The target was 3-oxoacyl-ACP synthase from Weeksellaceae.

Target sequence: MTKVEIKNEQVWLNNELYFEDSSGDFEIFCKNFFKSFEIDYPKFYKMDHQSKLAFLAAEILLKDENTLNENQDIALVFANRNSSLESDLKHQQSIQSADEIFPSPAVFVYTLANICLGEVSIRHQLKTENAFFISENFNEEQLKKYANYLIQKNKAKKVVLAWIDYLQGDYEAKMYLID

Starting minibinder sequence: MKLIKSKYDKEKGLSFYKFEDGDEEISAVYRDGVPNSITFSDDALEFLEEVGDPGEFDEFLQEVKEIIYEEVRKR

Folding the sequences together gives this model.
Amino acid sequence: MTKVEIKNEQVWLNNELYFEDSSGDFEIFCKNFFKSFEIDYPKFYKMDHQSKLAFLAAEILLKDENTLNENQDIALVFANRNSSLESDLKHQQSIQSADEIFPSPAVFVYTLANICLGEVSIRHQLKTENAFFISENFNEEQLKKYANYLIQKNKAKKVVLAWIDYLQGDYEAKMYLID
Amino acid sequence: MKLIKSKYDKEKGLSFYKFEDGDEEISAVYRDGVPNSITFSDDALEFLEEVGDPGEFDEFLQEVKEIIYEEVRKR
Repeated sequence: MTKVEIKNEQVWLNNELYFEDSSGDFEIFCKNFFKSFEIDYPKFYKMDHQSKLAFLAAEILLKDENTLNENQDIALVFANRNSSLESDLKHQQSIQSADEIFPSPAVFVYTLANICLGEVSIRHQLKTENAFFISENFNEEQLKKYANYLIQKNKAKKVVLAWIDYLQGDYEAKMYLID
Repeated sequence: MKLIKSKYDKEKGLSFYKFEDGDEEISAVYRDGVPNSITFSDDALEFLEEVGDPGEFDEFLQEVKEIIYEEVRKR
């Protein structure tokens, strides 16, 4: 079982430090880490914070799965605590202003909790059934039971089980590849 | 299982659903234009803990998805 964690400007692969940045800025950390892949994927720069986290974690987690050359039977089971709270706060402020509703459709598309799942699905050509859950805690032991069920019933060959959370500079990504 | 409430916010491309299964209420959100774009409330994970059977849980999720996708297809 492969494990990736991203927090505190550090990336851990199977509990070993994989990448580190000391900028103190989340956007700079993500940009520097993304550049380390040396890939041509300009859509990354337009992603919201949760989507950047999920994308970066999945690039490491799935690096040996050949997802870019072949359709792999990998399901995505994602969860987080904060859903779209940051985006909901911005939307509420926009409505309270006499001047305007928040005008950027791209921000609304990328601010929902399940968008990060969609970005990973698109990047890795994953078309297997997916689910996204909002929960107070990463109930990873129960979600692992569900992931094992999907594999046992041949609904997927592998499962990415992920916690992807971001709110106002506090963030955490934790991903498992279950087979 | 029974759909008891739905709402479509066309400007955001969001659909909100509330389902009932016995004493349980489960909320779900669908986003236009994003494949496999259904988010479930934490009530869904409470349901999994209570039933303890991932097969029963999966059947519930698939039924919810089928109802949502059929409604979306009719738009």

Every structure and binding effect described here was predicted by a model, and experiments might tell a different story.

## Mutant 1: D58A

We began with D58A, in the binder's second helix, and the predicted effect was negative. The aspartate had rested against the target's Y146 and Y149, hydrogen-bonding to Y146 and forming a salt bridge with K155. Alanine still touched both tyrosines but could make neither polar interaction, which probably explained the setback. The binder also settled differently, gaining some contacts and losing others. The starting design remained the parent sequence.

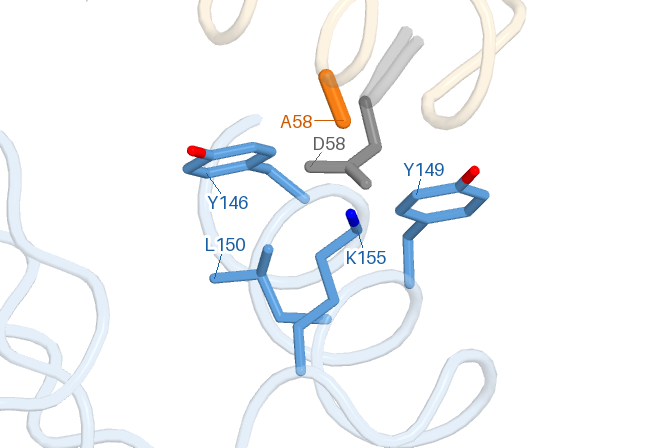
D58A is shown with the old side chain in gray, the new one in orange, and target residues Y146, Y149, L150 and K155 in blue. Dashes in these pictures mark polar contacts in a single prediction; the description keeps to bonds found in a majority of the models.

## Mutant 2: R31Q

R31Q, in the binder's third strand, was predicted to be neutral. Arginine had leaned on the target's I115, whereas the shorter, uncharged glutamine met L112. One modest contact seemed to substitute for another, and the change was not kept.

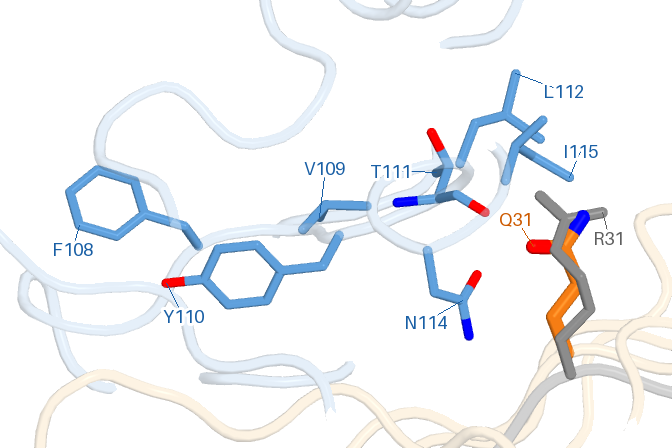
R31Q is shown beside the target stretch from F108 to I115.

## Mutant 3: T39A

For T39A, in the fourth strand, the predicted effect was also neutral. Threonine had hydrogen-bonded to the target's N114 and touched F132 and I134, while alanine reached only F132. Either the hydrogen bond mattered little, or new contacts elsewhere, such as binder V34 with target I115, made up for it. The parent sequence stood.

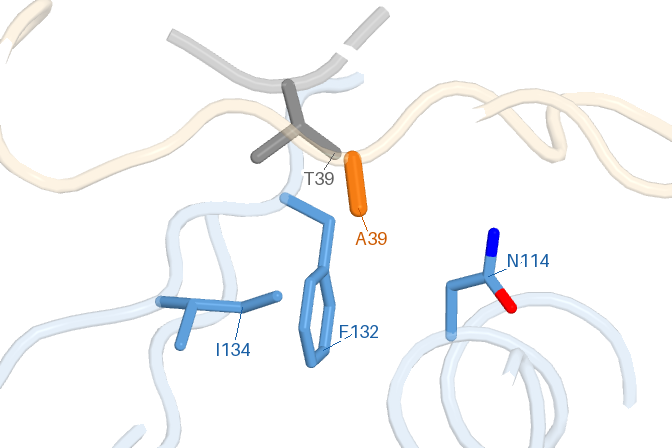
T39A is shown with target residues N114, F132 and I134.

## Mutant 4: V29Q

Changing the third strand with V29Q made no appreciable predicted difference. Valine had only grazed the target's N114, and the longer glutamine lay against Y110. Binder N36 also gained a backbone hydrogen bond with target N130, but these additions brought no evident advantage, and we kept the parent sequence.

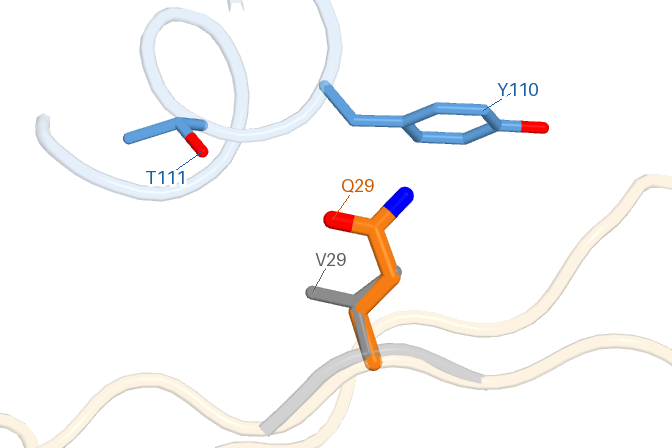
V29Q is shown near target Y110 and T111, with the old binder superimposed on the new pose.

## Mutant 5: E49L

E49L, in the first helix, came out neutral in the prediction. Glutamate and leucine both sat against the target's Q142, suggesting that this contact did not need a charge. The change was not carried forward.

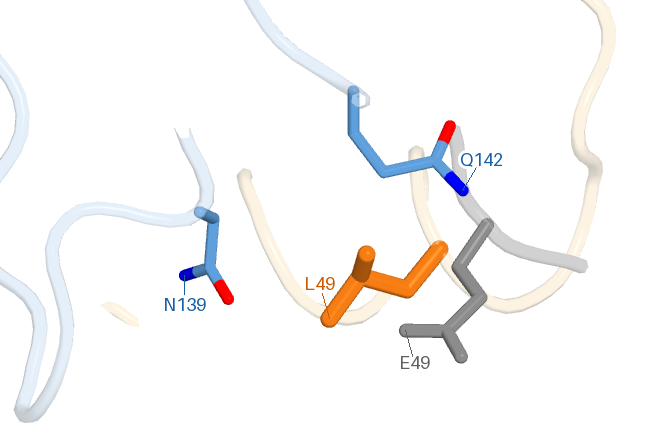
E49L is shown with target residues N139 and Q142.

## Mutant 6: T39I

Back in the fourth strand, T39I had a neutral predicted effect. Isoleucine gave up threonine's hydrogen bond to the target's N114 but still touched that residue, kept F132 and I134, and reached Y110. Together with the alanine mutant, this suggested a tolerant position that needed no hydroxyl and gained nothing from extra hydrophobic bulk. Threonine stayed.

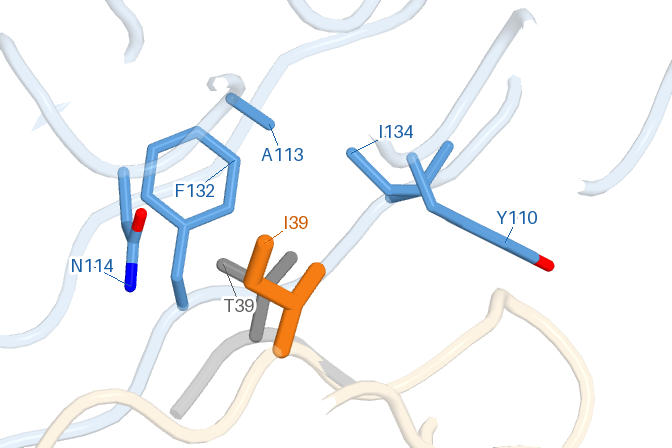
T39I is shown among target residues Y110, A113, N114, F132 and I134.

## Mutant 7: L14V

The predicted effect of L14V, in the second strand, was positive. Leucine had contacted the target's L112, while valine met T111, and binder F16 came against target V107. The compact, beta-branched valine may have suited the strand and let it sit better against the target helix. Those same contacts had appeared in mutants that did not improve, however, so they could not be the whole explanation. This mutant became the parent sequence.

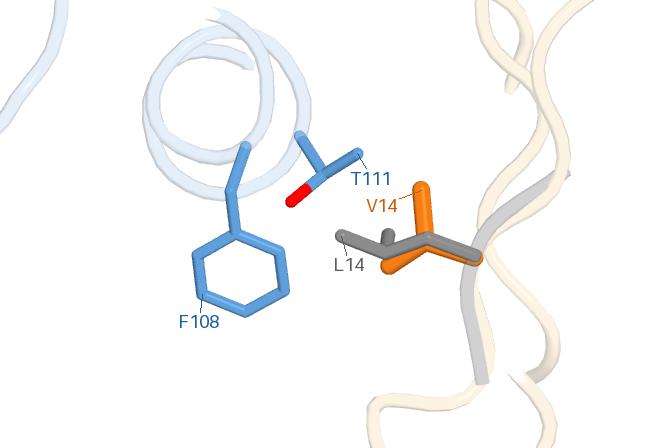
L14V is shown near target F108 and T111, with the old binder overlaid on the new pose.

## Mutant 8: F40L

With F40L, in the fourth strand, the predicted effect was negative. Both residues hydrogen-bonded through their backbones to the target's F132 and I134, and both side chains touched F133. With these partners unchanged, the likeliest reading was that an aromatic ring fitted against F133 better than the smaller leucine did. Binder P35 also lost touch with target G118. We retained phenylalanine.

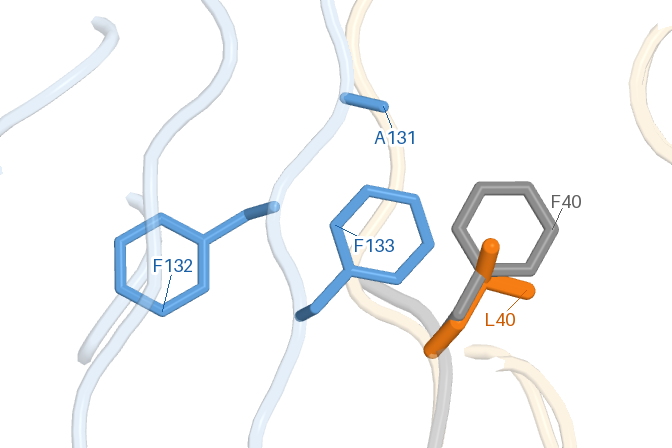
F40L is shown alongside target residues A131, F132 and F133.

## Mutant 9: K65R

K65R, in the second helix, had a positive predicted effect. Lysine had formed a salt bridge with the target's E129 and a hydrogen bond to the backbone of N130. Arginine preserved both and also lay closely against E129. Its broad, flat guanidinium group plausibly covered this polar spot more fully while supplying the same charge. The change joined L14V in the parent sequence.

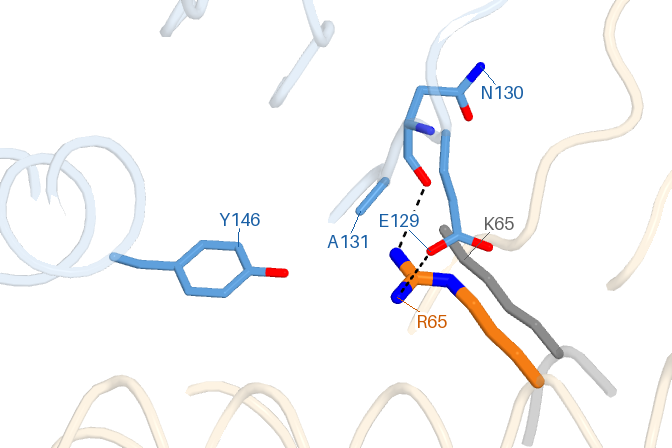
K65R is shown with target residues E129, N130, A131 and Y146.

## Mutant 10: L61F

For L61F, also in the second helix, the predicted effect was strongly negative. Leucine had nestled against the target's F133 and Y146. Phenylalanine lost both and touched A131 instead, while binder P54 came away from target K145. The rigid ring apparently could not fit where leucine had, so greater bulk meant poorer packing. The change was dropped.

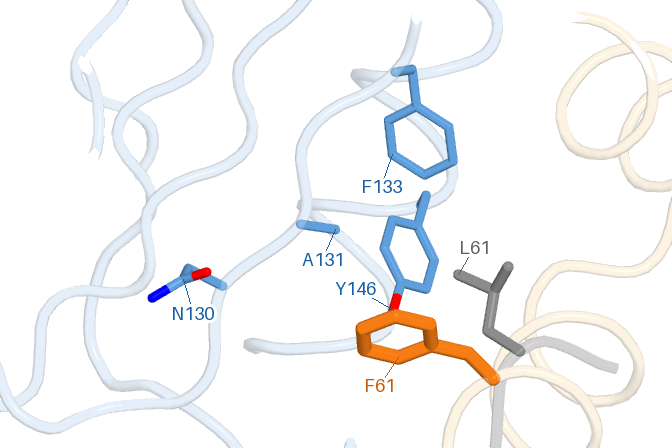
L61F is shown with target residues N130, A131, F133 and Y146.

## Mutant 11: D58A

D58A was tried again, now alongside L14V and K65R, and its predicted effect was strongly negative. As before, alanine touched the target's Y146 and Y149 but forfeited the hydrogen bond to Y146 and the salt bridge with K155. This time binder Q62 also lost its hydrogen bond to target E129, and binder D42 came near the like-charged target E86. A setback in both backgrounds pointed to the aspartate as a polar anchor, and it stayed.

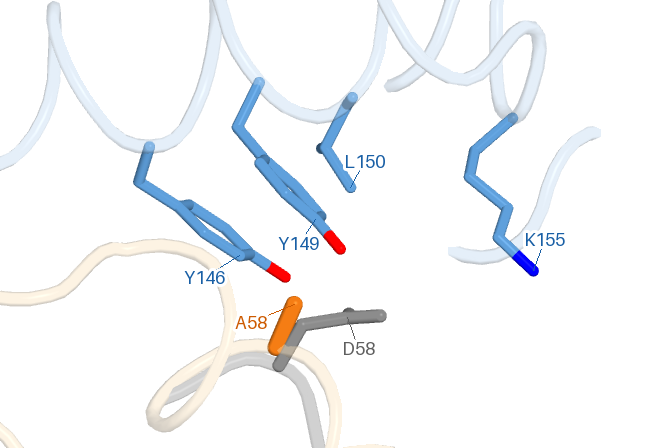
D58A is shown in this background with target residues Y146, Y149, L150 and K155.

## Mutant 12: F57W

Enlarging a second-helix ring with F57W gave a negative predicted effect. Tryptophan kept phenylalanine's contacts with the target's F133 and Y146 and added L143. The contacts alone did not explain the result, although the larger ring may have crowded a space that phenylalanine already filled. The parent sequence was unchanged.

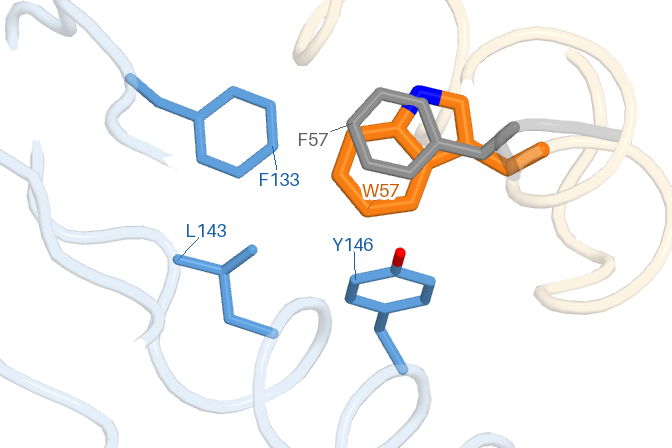
F57W is shown among target residues F133, L143 and Y146.

## Mutant 13: D9N

In the first strand, D9N produced a positive predicted effect. Aspartate had made no consistent contact with the target, and asparagine merely brushed P103. Elsewhere, binder Y69 gained a hydrogen bond to target E129, but binder F16 left target P103 and V107, and binder R31 lost a hydrogen bond to the backbone of target T111. This mixed exchange offered no clear explanation, though removing a negative charge may have helped indirectly. D9N entered the parent sequence.

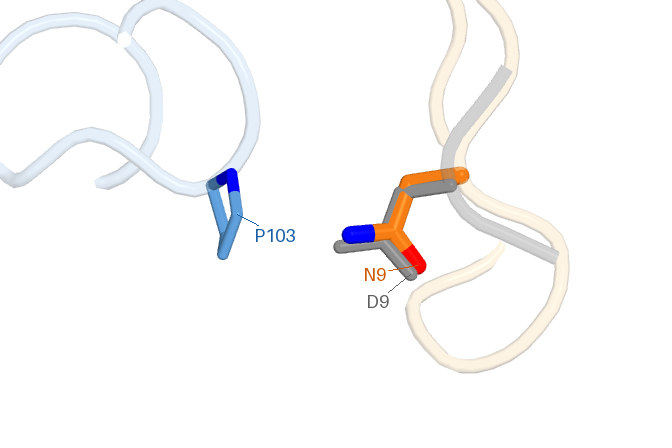
D9N is shown near target residue P103.

## Mutant 14: N36R

The loop change N36R was neutral in the prediction. Both residues hydrogen-bonded to the target's N130 through the binder's backbone, which probably made the side chain's identity unimportant. Binder S37 gained a hydrogen bond to target N130, while binder Q62 lost its bond to target E129. We kept asparagine.

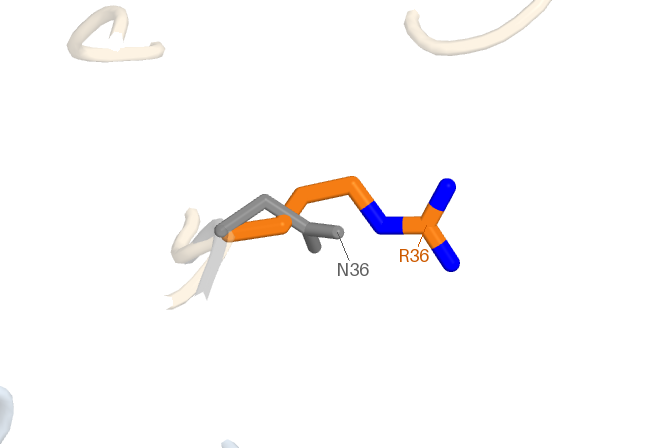
N36R is shown alone, with no target residue close enough to be drawn.

## Mutant 15: K7L

K7L, in the first strand, had a negative predicted effect. Lysine had lain against the target's F102, whereas leucine touched P103. Binder P35 also lost target S121, and binder Y69 lost its hydrogen bond to target E129. Lysine's long, flexible chain may have suited F102 better than a branched one, and its charge may have complemented the nearby target D99 and E100, although no salt bridge was seen. The parent sequence stood.

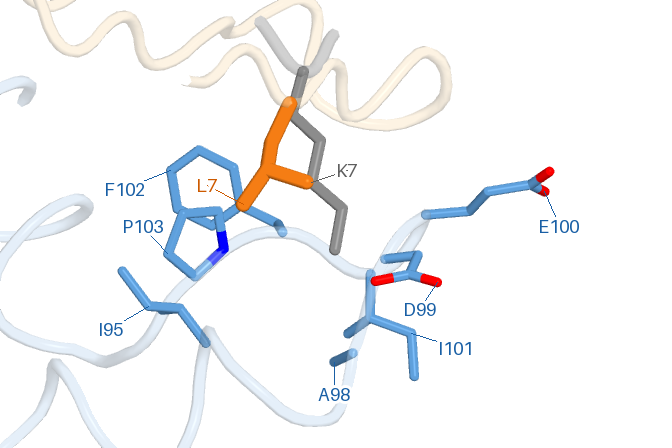
K7L is shown beside target I95 and the stretch from A98 to P103.

## Mutant 16: P54V

The predicted effect of P54V, in the second helix, was neutral. Valine touched the target's K145, Y146 and Y149 just as proline had. A small nonpolar side chain seemed sufficient here, with no special need for proline's ring. The change was not adopted.

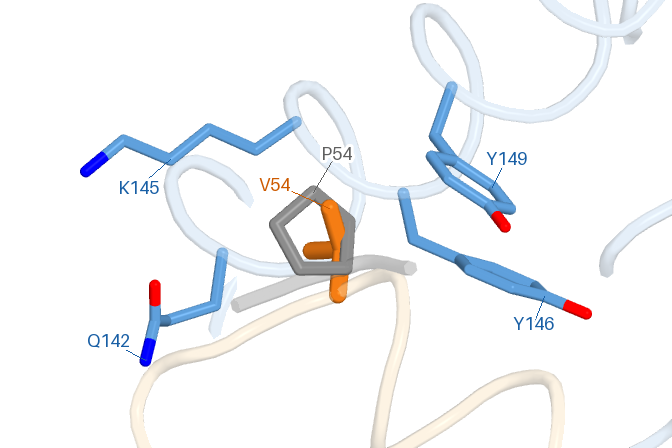
P54V is shown with target residues Q142, K145, Y146 and Y149.

## Mutant 17: K7G

Removing the first-strand side chain with K7G was negative in the prediction. Glycine lost the target's F102 and found no stable replacement, and the hydrogen bond from binder Y69 to target E129 disappeared again. Glycine may also have loosened the strand, but its shared outcome with leucine suggested that lysine's reach or charge mattered. Lysine stayed.

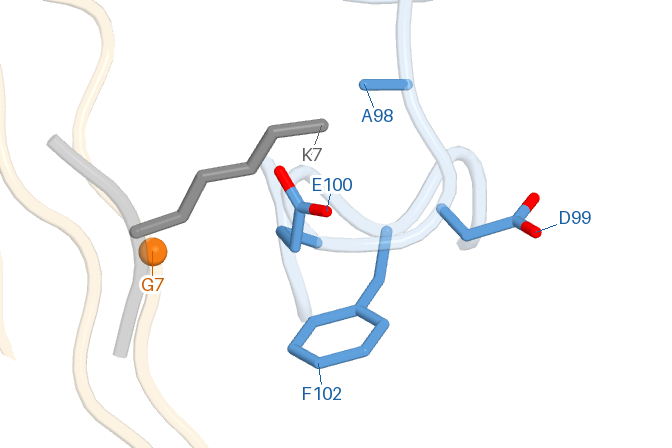
K7G is shown near target residues A98, D99, E100 and F102.

## The design and its target

The best design was mutant 13, which combined L14V, K65R and D9N. It was predicted to be far better than the starting design, with a confidently modelled interface.

Final sequence: MKLIKSKYNKEKGVSFYKFEDGDEEISAVYRDGVPNSITFSDDALEFLEEVGDPGEFDEFLQEVREIIYEEVRKR

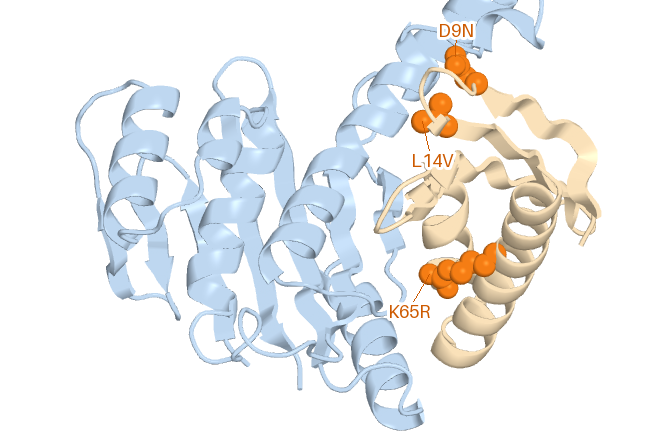
The whole final complex is shown with the target in pale blue, the binder in pale orange, and side chains that differ from the start as orange spheres.

Overall, the predictions favored a binder that paired its backbone, through I38, F40 and D42, with the target strand at F132 and I134. Around the target's F133 and Y146, they favored closely fitting hydrophobic side chains: phenylalanine at binder positions 40 and 57, and leucine at 61. Beside that core, they favored aspartate at 58 for the target's Y146 and K155, and arginine at 65 for its E129 and N130. Toward the edge, the preferred binder residues were lysine at 7 against target F102, valine at 14 against target T111 and, for less clear reasons, asparagine at 9.

Binder positions 29, 31, 36, 39, 49 and 54 tolerated the changes tried without predicted gain. The changes to avoid were shrinking F40, enlarging F57 or especially L61, stripping D58 of its carboxylate, and replacing K7 with leucine or glycine. Against this target, the predictions favored a close fit and well-placed charges over added bulk.